Client: The target is a DUF3006 domain-containing protein from Carnobacterium.

Target sequence: MKMVLEEIEGDLARFIPDEGASFHVKKSLLPEKYQIGEVYEVTISEGQVSMIEPLKEETQERLAKMRQKRKKLLNKRKK

Starting nanobody: QVQLVESGGGLVQAGGSLRLSCAASGRTSSINAVGWFRQAPGKEREFVAAIIEIDGSTYYADSVKGRFTISRDNAKNTVYLQMNSLKPEDTAVYYCAAMVVFERLPSEENYDYWGQGTQVTVSS

In silico complex, binder last:
Amino acid sequence: MKMVLEEIEGDLARFIPDEGASFHVKKSLLPEKYQIGEVYEVTISEGQVSMIEPLKEETQERLAKMRQKRKKLLNKRKK
Amino acid sequence: QVQLVESGGGLVQAGGSLRLSCAASGRTSSINAVGWFRQAPGKEREFVAAIIEIDGSTYYADSVKGRFTISRDNAKNTVYLQMNSLKPEDTAVYYCAAMVVFERLPSEENYDYWGQGTQVTVSS
Repeated sequence: MKMVLEEIEGDLARFIPDEGASFHVKKSLLPEKYQIGEVYEVTISEGQVSMIEPLKEETQERLAKMRQKRKKLLNKRKK
Repeated sequence: QVQLVESGGGLVQAGGSLRLSCAASGRTSSINAVGWFRQAPGKEREFVAAIIEIDGSTYYADSVKGRFTISRDNAKNTVYLQMNSLKPEDTAVYYCAAMVVFERLPSEENYDYWGQGTQVTVSS
């Protein structure tokens, strides 16, 4: 499942999926070089988190889409 | 800050069915999983089933697989346990519980909020 790492507070990490409620796990489950704002693949197996892995390409694609939407909004306001 | 209320328990003959409900209120957006546990007299409380809120995936104890089904209705903030082919061994107080920080689903120590329990009695 794809989720954005939204916040770290203490020993807890909060992920935001595209749909639904936020998802909280222990910070210790994150890869060593985590970054807030990046997209992660979160895998659950046998009733627990088995993997949290960064999706570098998905992160860049989402950022590019956000920049394009901002451009369109600014052009709309100029008219 | 989450309240859970079970309902739907009762007396049923072996082979029968019951549906339990777990209605959640309060800060329900913080819940990552809802589980059902049960405790028979003189026994330790045991895991029955759980549903993960984010993707709706379900997990069952071996003793209830194929007979019980956990489901949810997001519009009502309610989780259900459909219990079919009931046996006298299923007689217990059934508890729903909510997990905020996602950890191992069968482990009761990982659940932060608990309902009061509802009695299920299966007569032979």

Consultant: All structures and outcomes here come from a prediction model, not from an assay.

Client: Numbering sequentially along each chain, the first trial changes the nanobody's F to L at position 102 and L to G at position 105. What happens?

Consultant: Computed binding drops sharply. In the starting design, these CDR3 residues form backbone hydrogen bonds with the target's H24 and G47, and F102 nestles against target F23, I44, Q48 and V49. The variant has no reliable placement, perhaps because leucine fills less space and glycine loosens the loop.

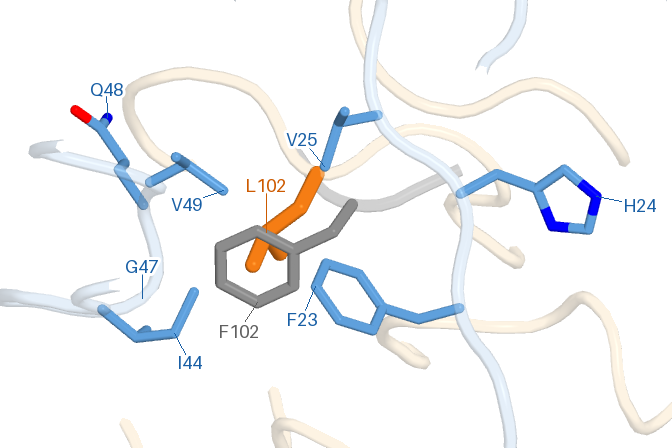
F to L at position 102 near target F23, I44 and V49, with old side chains gray, new ones orange and target residues blue. These views use one predicted model apiece and draw its polar contacts as dashes; only those that persist from model to model count as bonds in the text.

Client: What about S to F at position 29 and N to Q at position 32?

Consultant: Predicted binding is much stronger, and this becomes the baseline. In CDR1, Q32 keeps asparagine's hydrogen bonds to the target backbone at S22 and H24 and its contact with F23, while adding packing and another hydrogen bond at H24. Position 29 loses a faint contact with target A21. Glutamine's longer reach is a plausible cause, though neither mutation is tested alone.

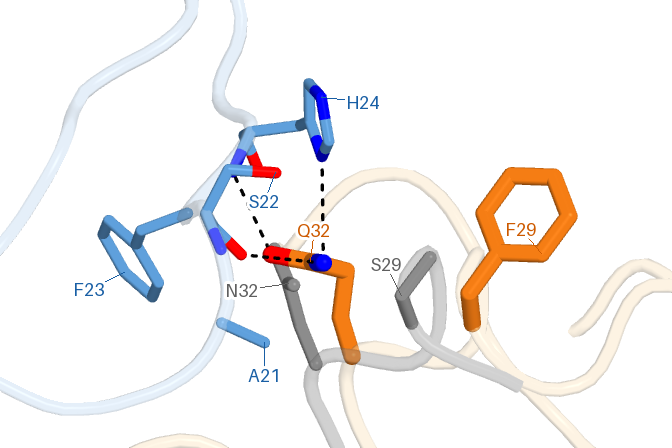
N to Q at position 32 and S to F at position 29, beside target A21 to H24.

Client: Next is I to Y at position 54, Y to R at position 59, V to K at position 101 and R to H at position 104.

Consultant: That is far less likely to bind, by the model, which finds no dependable pose. The baseline's I54, in CDR2, lies against target M1, M3, P17 and F23, and its V101 against L12 and V25. These greasy surfaces may suit neither a bulky tyrosine nor a charged lysine.

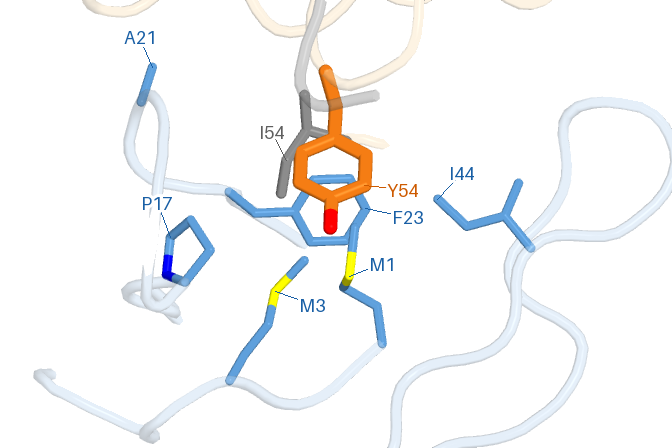
I to Y at position 54, near target M1, M3, P17 and F23.

Client: And D to L at position 55, Y to D at position 59, E to R at position 103 and R to Y at position 104?

Consultant: The set is predicted to be strongly deleterious. Binder Y59 originally touches target E46, and E103 touches target K26. The mutations could put like charges together at both spots, but without a trustworthy pose that remains an inference.

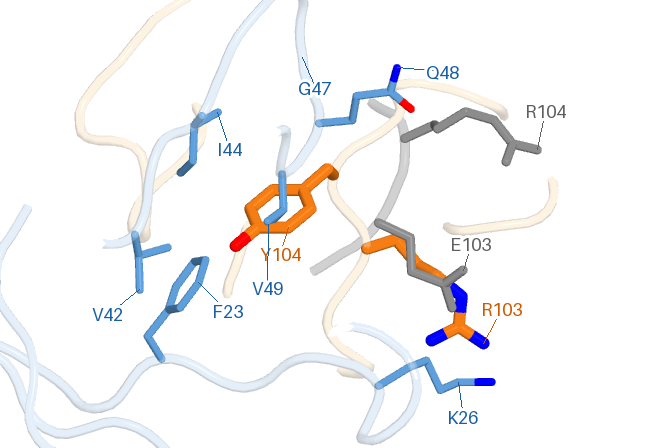
R to Y at position 104 and E to R at position 103, laid onto the earlier pose near target K26 and Q48.

Client: How about Y to H at position 59, V to Y at position 101, F to V at position 102 and L to S at position 105?

Consultant: Expect a much weaker binder. No convincing complex emerges. Valine may leave the space between target F23 and V49 underfilled, while tyrosine may crowd L12 and V25.

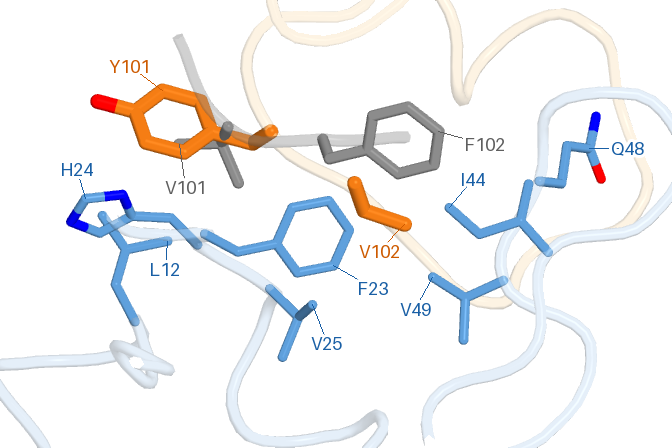
F to V at position 102 and V to Y at position 101, near target L12, F23, V25 and V49.

Client: Take I to K at position 54, Y to L at position 59, V to M at position 100 and R to T at position 104.

Consultant: Computed binding falls steeply, and the pose is uncertain. Lysine brings a charge to the nonpolar patch around target M3 and F23, which could be costly, though the other mutations may contribute.

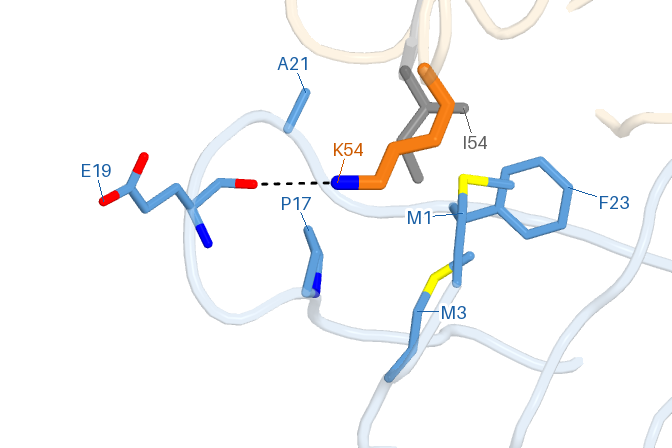
I to K at position 54, near target M1, M3 and F23.

Client: What of Q to F at position 32, D to V at position 55, E to N at position 103 and R to Q at position 104?

Consultant: Predicted binding is far weaker, with no settled placement. Phenylalanine lacks the amide that lets Q32 hydrogen-bond to the target backbone. The baseline's contacts with target M1, K26 and Q48 are also at stake.

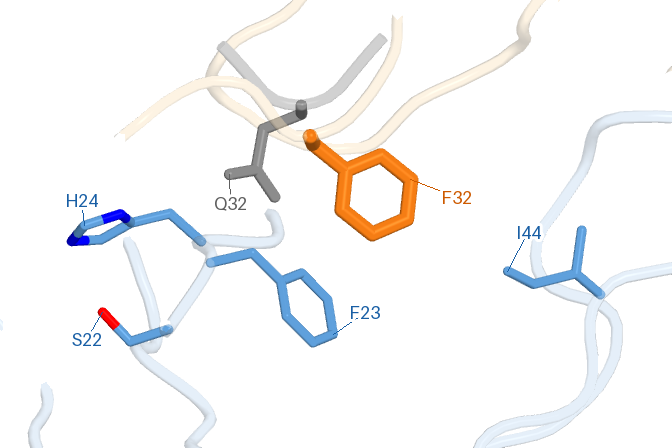
Q to F at position 32, beside target S22, F23 and H24.

Client: Then I to L at position 52, V to N at position 100, V to N at position 101 and L to Q at position 105?

Consultant: By the model, binding becomes much less likely, and the new contacts cannot be trusted. Polar amides replace the side chains resting on target L12, V25 and G47, plausibly weakening hydrophobic packing. Leucine may also fit differently against target I44.

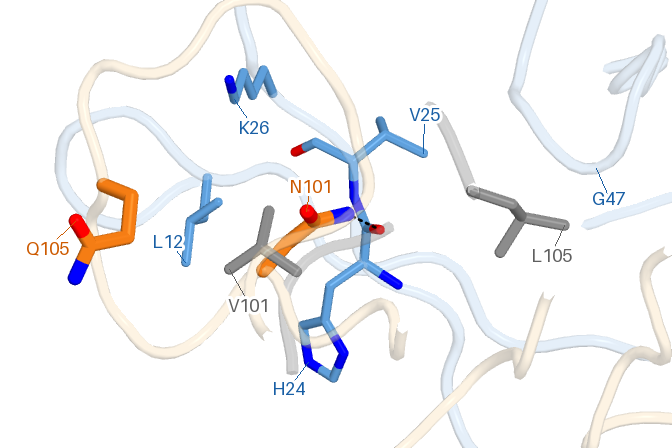
V to N at position 101 and L to Q at position 105, near target L12, V25 and G47.

Client: What about I to V at position 54 and V to T at position 100?

Consultant: Computed binding goes up, making this the baseline. V54 meets the same target residues as isoleucine, and T100, like valine, only grazes target H24. The contacts don't explain the gain.

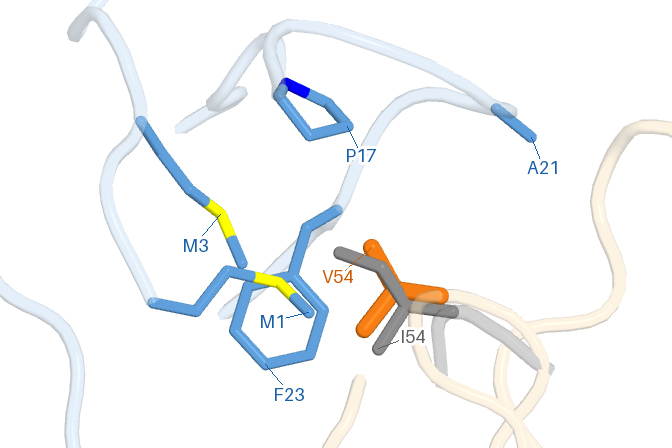
I to V at position 54, near target M1, M3, P17 and F23.

Client: Now V to T at position 54, D to H at position 55, F to Y at position 102 and P to S at position 106.

Consultant: This is expected to be a far weaker binder, and it has no reliable pose. Threonine and tyrosine each bring a hydroxyl to the largely nonpolar surface around target F23, where burying it may be unfavorable.

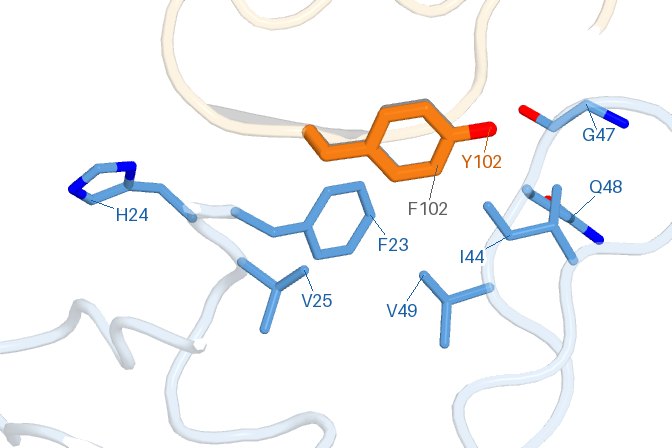
F to Y at position 102, near target F23, I44 and V49.

Client: And E to G at position 53, Y to K at position 59, L to V at position 105 and P to N at position 106?

Consultant: Together they are predicted to be beneficial, and the baseline takes them all. K59 gives up tyrosine's contact with target G47 but forms a salt bridge with E46. V105 keeps the packing and backbone bond at G47, while G53 and N106 make no lasting contact. Binder I52 now reaches target G47 and F102 reaches V25, while D55 eases off M1. No single mutation can be credited.

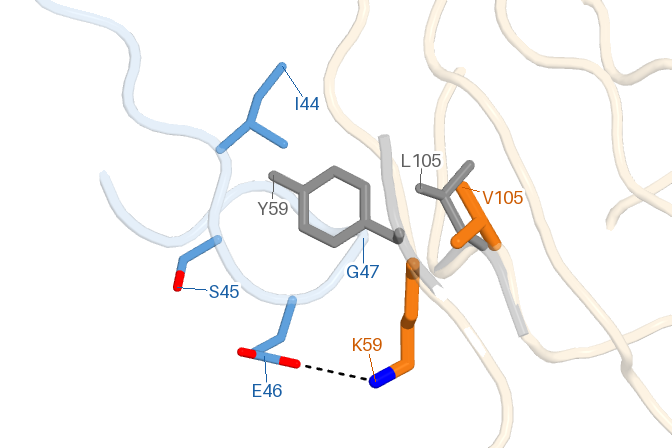
Y to K at position 59 and L to V at position 105, near target E46 and G47.

Client: What follows from Q to L at position 32, D to G at position 55, V to P at position 101 and F to V at position 102?

Consultant: Predicted binding weakens greatly, leaving no credible pose. The binder loses both the amide that bonds to target S22 and H24 and the ring against F23. Proline may also distort the neighboring backbone that pairs with H24.

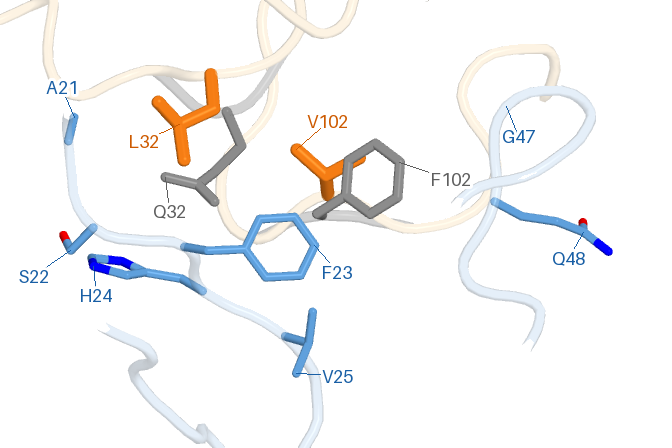
F to V at position 102 and Q to L at position 32, laid onto the earlier pose near target S22 to V25.

Client: How about V to W at position 54 and V to Q at position 105?

Consultant: Computed binding goes down a long way, and the placement is unresolved. Tryptophan may be too big for valine's spot against target M1, M3 and F23, and glutamine too polar for the packing at G47.

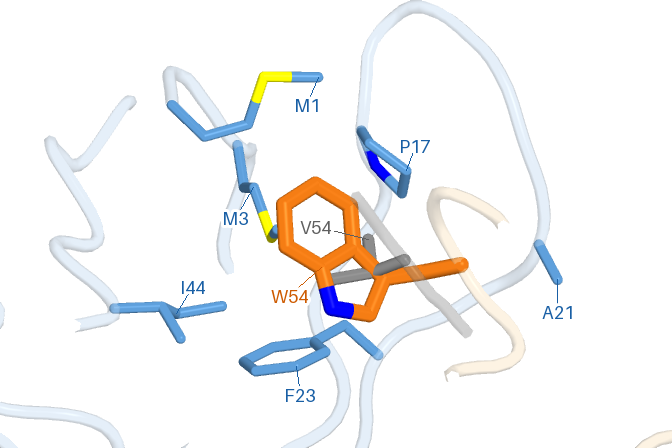
V to W at position 54, near target M1, M3 and F23.

Client: And R to Y at position 104 with V to T at position 105?

Consultant: Predicted binding is weaker. Y104 still touches target Q48 but loses arginine's hydrogen bond to it. T105 keeps valine's contacts and adds a hydrogen bond to the target's G47 backbone, yet binder I52 loses touch with G47. The extra bond apparently doesn't compensate.

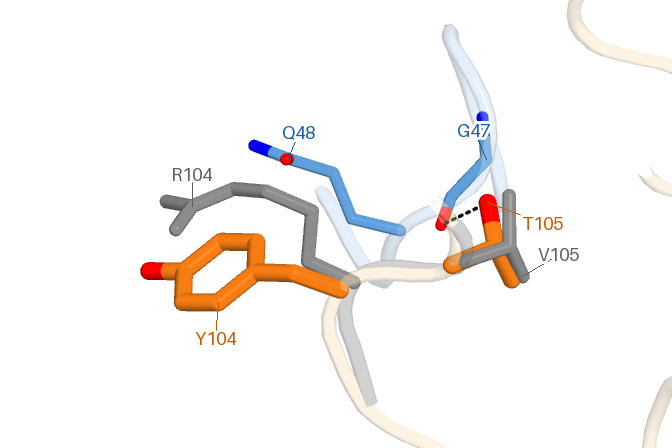
V to T at position 105 and R to Y at position 104, beside target G47 and Q48.

Client: What about V to G at position 101 and F to H at position 102?

Consultant: The pair is predicted to be highly deleterious. No dependable pose remains. Glycine has no side chain to lay on target L12, V25 and K26, and histidine is probably too small and polar to replace phenylalanine.

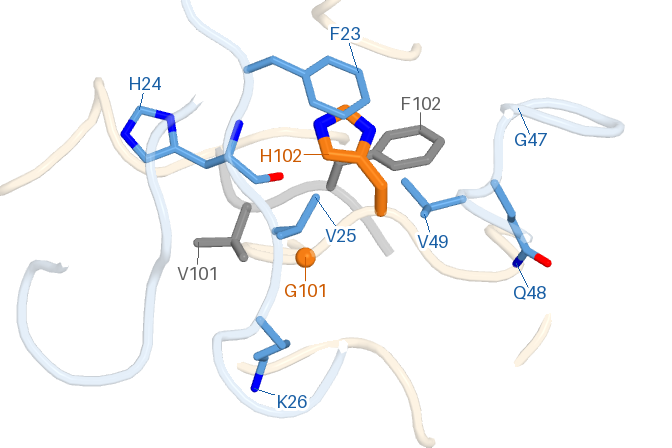
F to H at position 102 and V to G at position 101, near target F23 to K26 and V49.

Client: Suppose R to Y at position 104 comes with V to S at position 105.

Consultant: That is expected to be a much weaker binder. Y104 again lacks the hydrogen bond to target Q48. S105 bonds to G47 as threonine does, but binder I52 now loses both target I44 and G47. Only a methyl group separates this from the milder threonine variant, suggesting that nonpolar bulk at 105 supports the nearby packing.

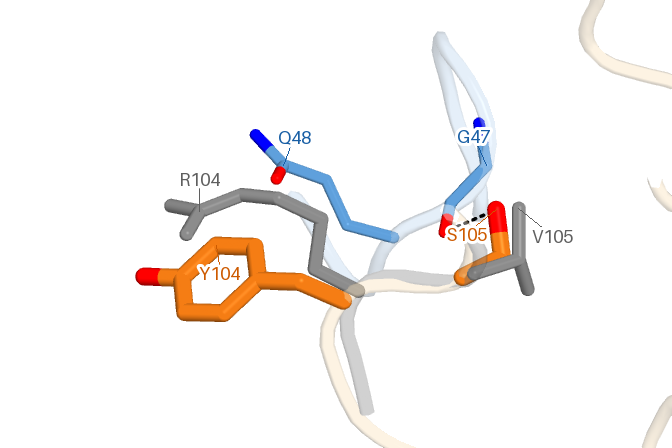
V to S at position 105 and R to Y at position 104, beside target G47 and Q48.

Client: And K to Q at position 59 with R to Y at position 104?

Consultant: Computed binding is essentially unchanged, so the baseline stays. Q59 touches target E46 and G47 without a salt bridge, the hydrogen bond to Q48 goes, and binder I52 leaves G47. Those interactions therefore look dispensable, which points to position 105 as the likelier source of the threonine and serine losses.

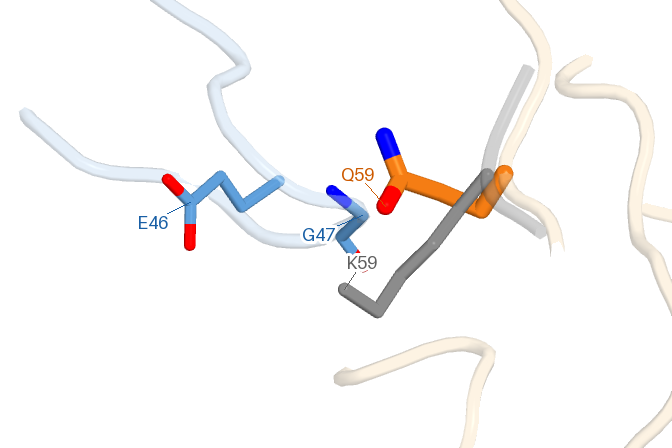
K to Q at position 59, beside target E46 and G47.

Client: What about V to P at position 54 and F to M at position 102?

Consultant: The variant is far less likely to bind, by the model. P54 keeps target M1 and F23 but loses M3. M102 retains the backbone bond to H24 and touches F23 and V49, but loses V25, I44 and Q48. Binder D55 settles against target M1 and I44, which seemingly cannot make up for the thinner packing.

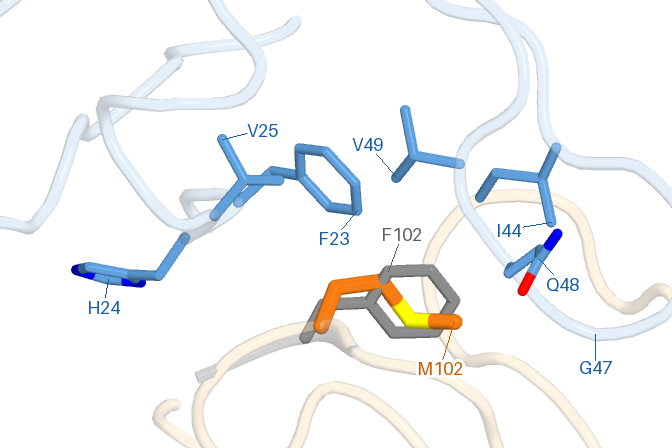
F to M at position 102, near target F23, V25, I44 and V49.

Client: And T to V at position 100 with F to W at position 102?

Consultant: Predicted binding is much weaker, with no reliable pose. Valine at 100 is compatible with earlier baselines, so suspicion falls on tryptophan, which may overfill the space between target F23 and V49.

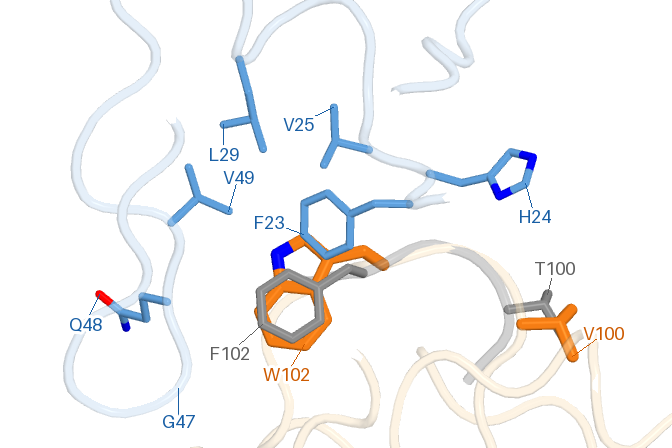
F to W at position 102 and T to V at position 100, near target F23, H24 and V49.

Client: Which design comes out best, and what does this target want?

Consultant: The best carries F29, Q32, G53, V54, K59, T100, V105 and N106. It has a confidently modelled interface and much stronger predicted binding than the start.

Final sequence: QVQLVESGGGLVQAGGSLRLSCAASGRTFSIQAVGWFRQAPGKEREFVAAIIGVDGSTKYADSVKGRFTISRDNAKNTVYLQMNSLKPEDTAVYYCAAMTVFERVNSEENYDYWGQGTQVTVSS

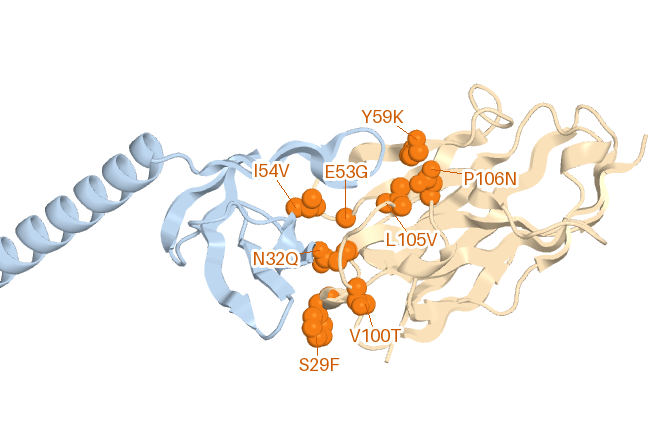
The final complex, target pale blue and binder pale orange, with side chains that differ from the start as orange spheres.

Consultant: The predictions favor phenylalanine at binder position 102, against target F23, V25, I44 and V49, and an amide at 32, probably best as glutamine, for the backbone at S22 and H24. They favor compact hydrophobic side chains at 54 for target M1, M3 and F23, at 101 for L12 and V25, and at 52 and 105 for I44 and G47. Backbone bonds from binder 102 to H24 and from 105 to G47 persist throughout the well-placed designs. Positions 59 and 104 appear more tolerant. Since mutations come in groups, the cautions are inferences: avoid replacing F102, putting bulky or polar groups at 54, 101 or 105, and setting like charges against target E46 or K26.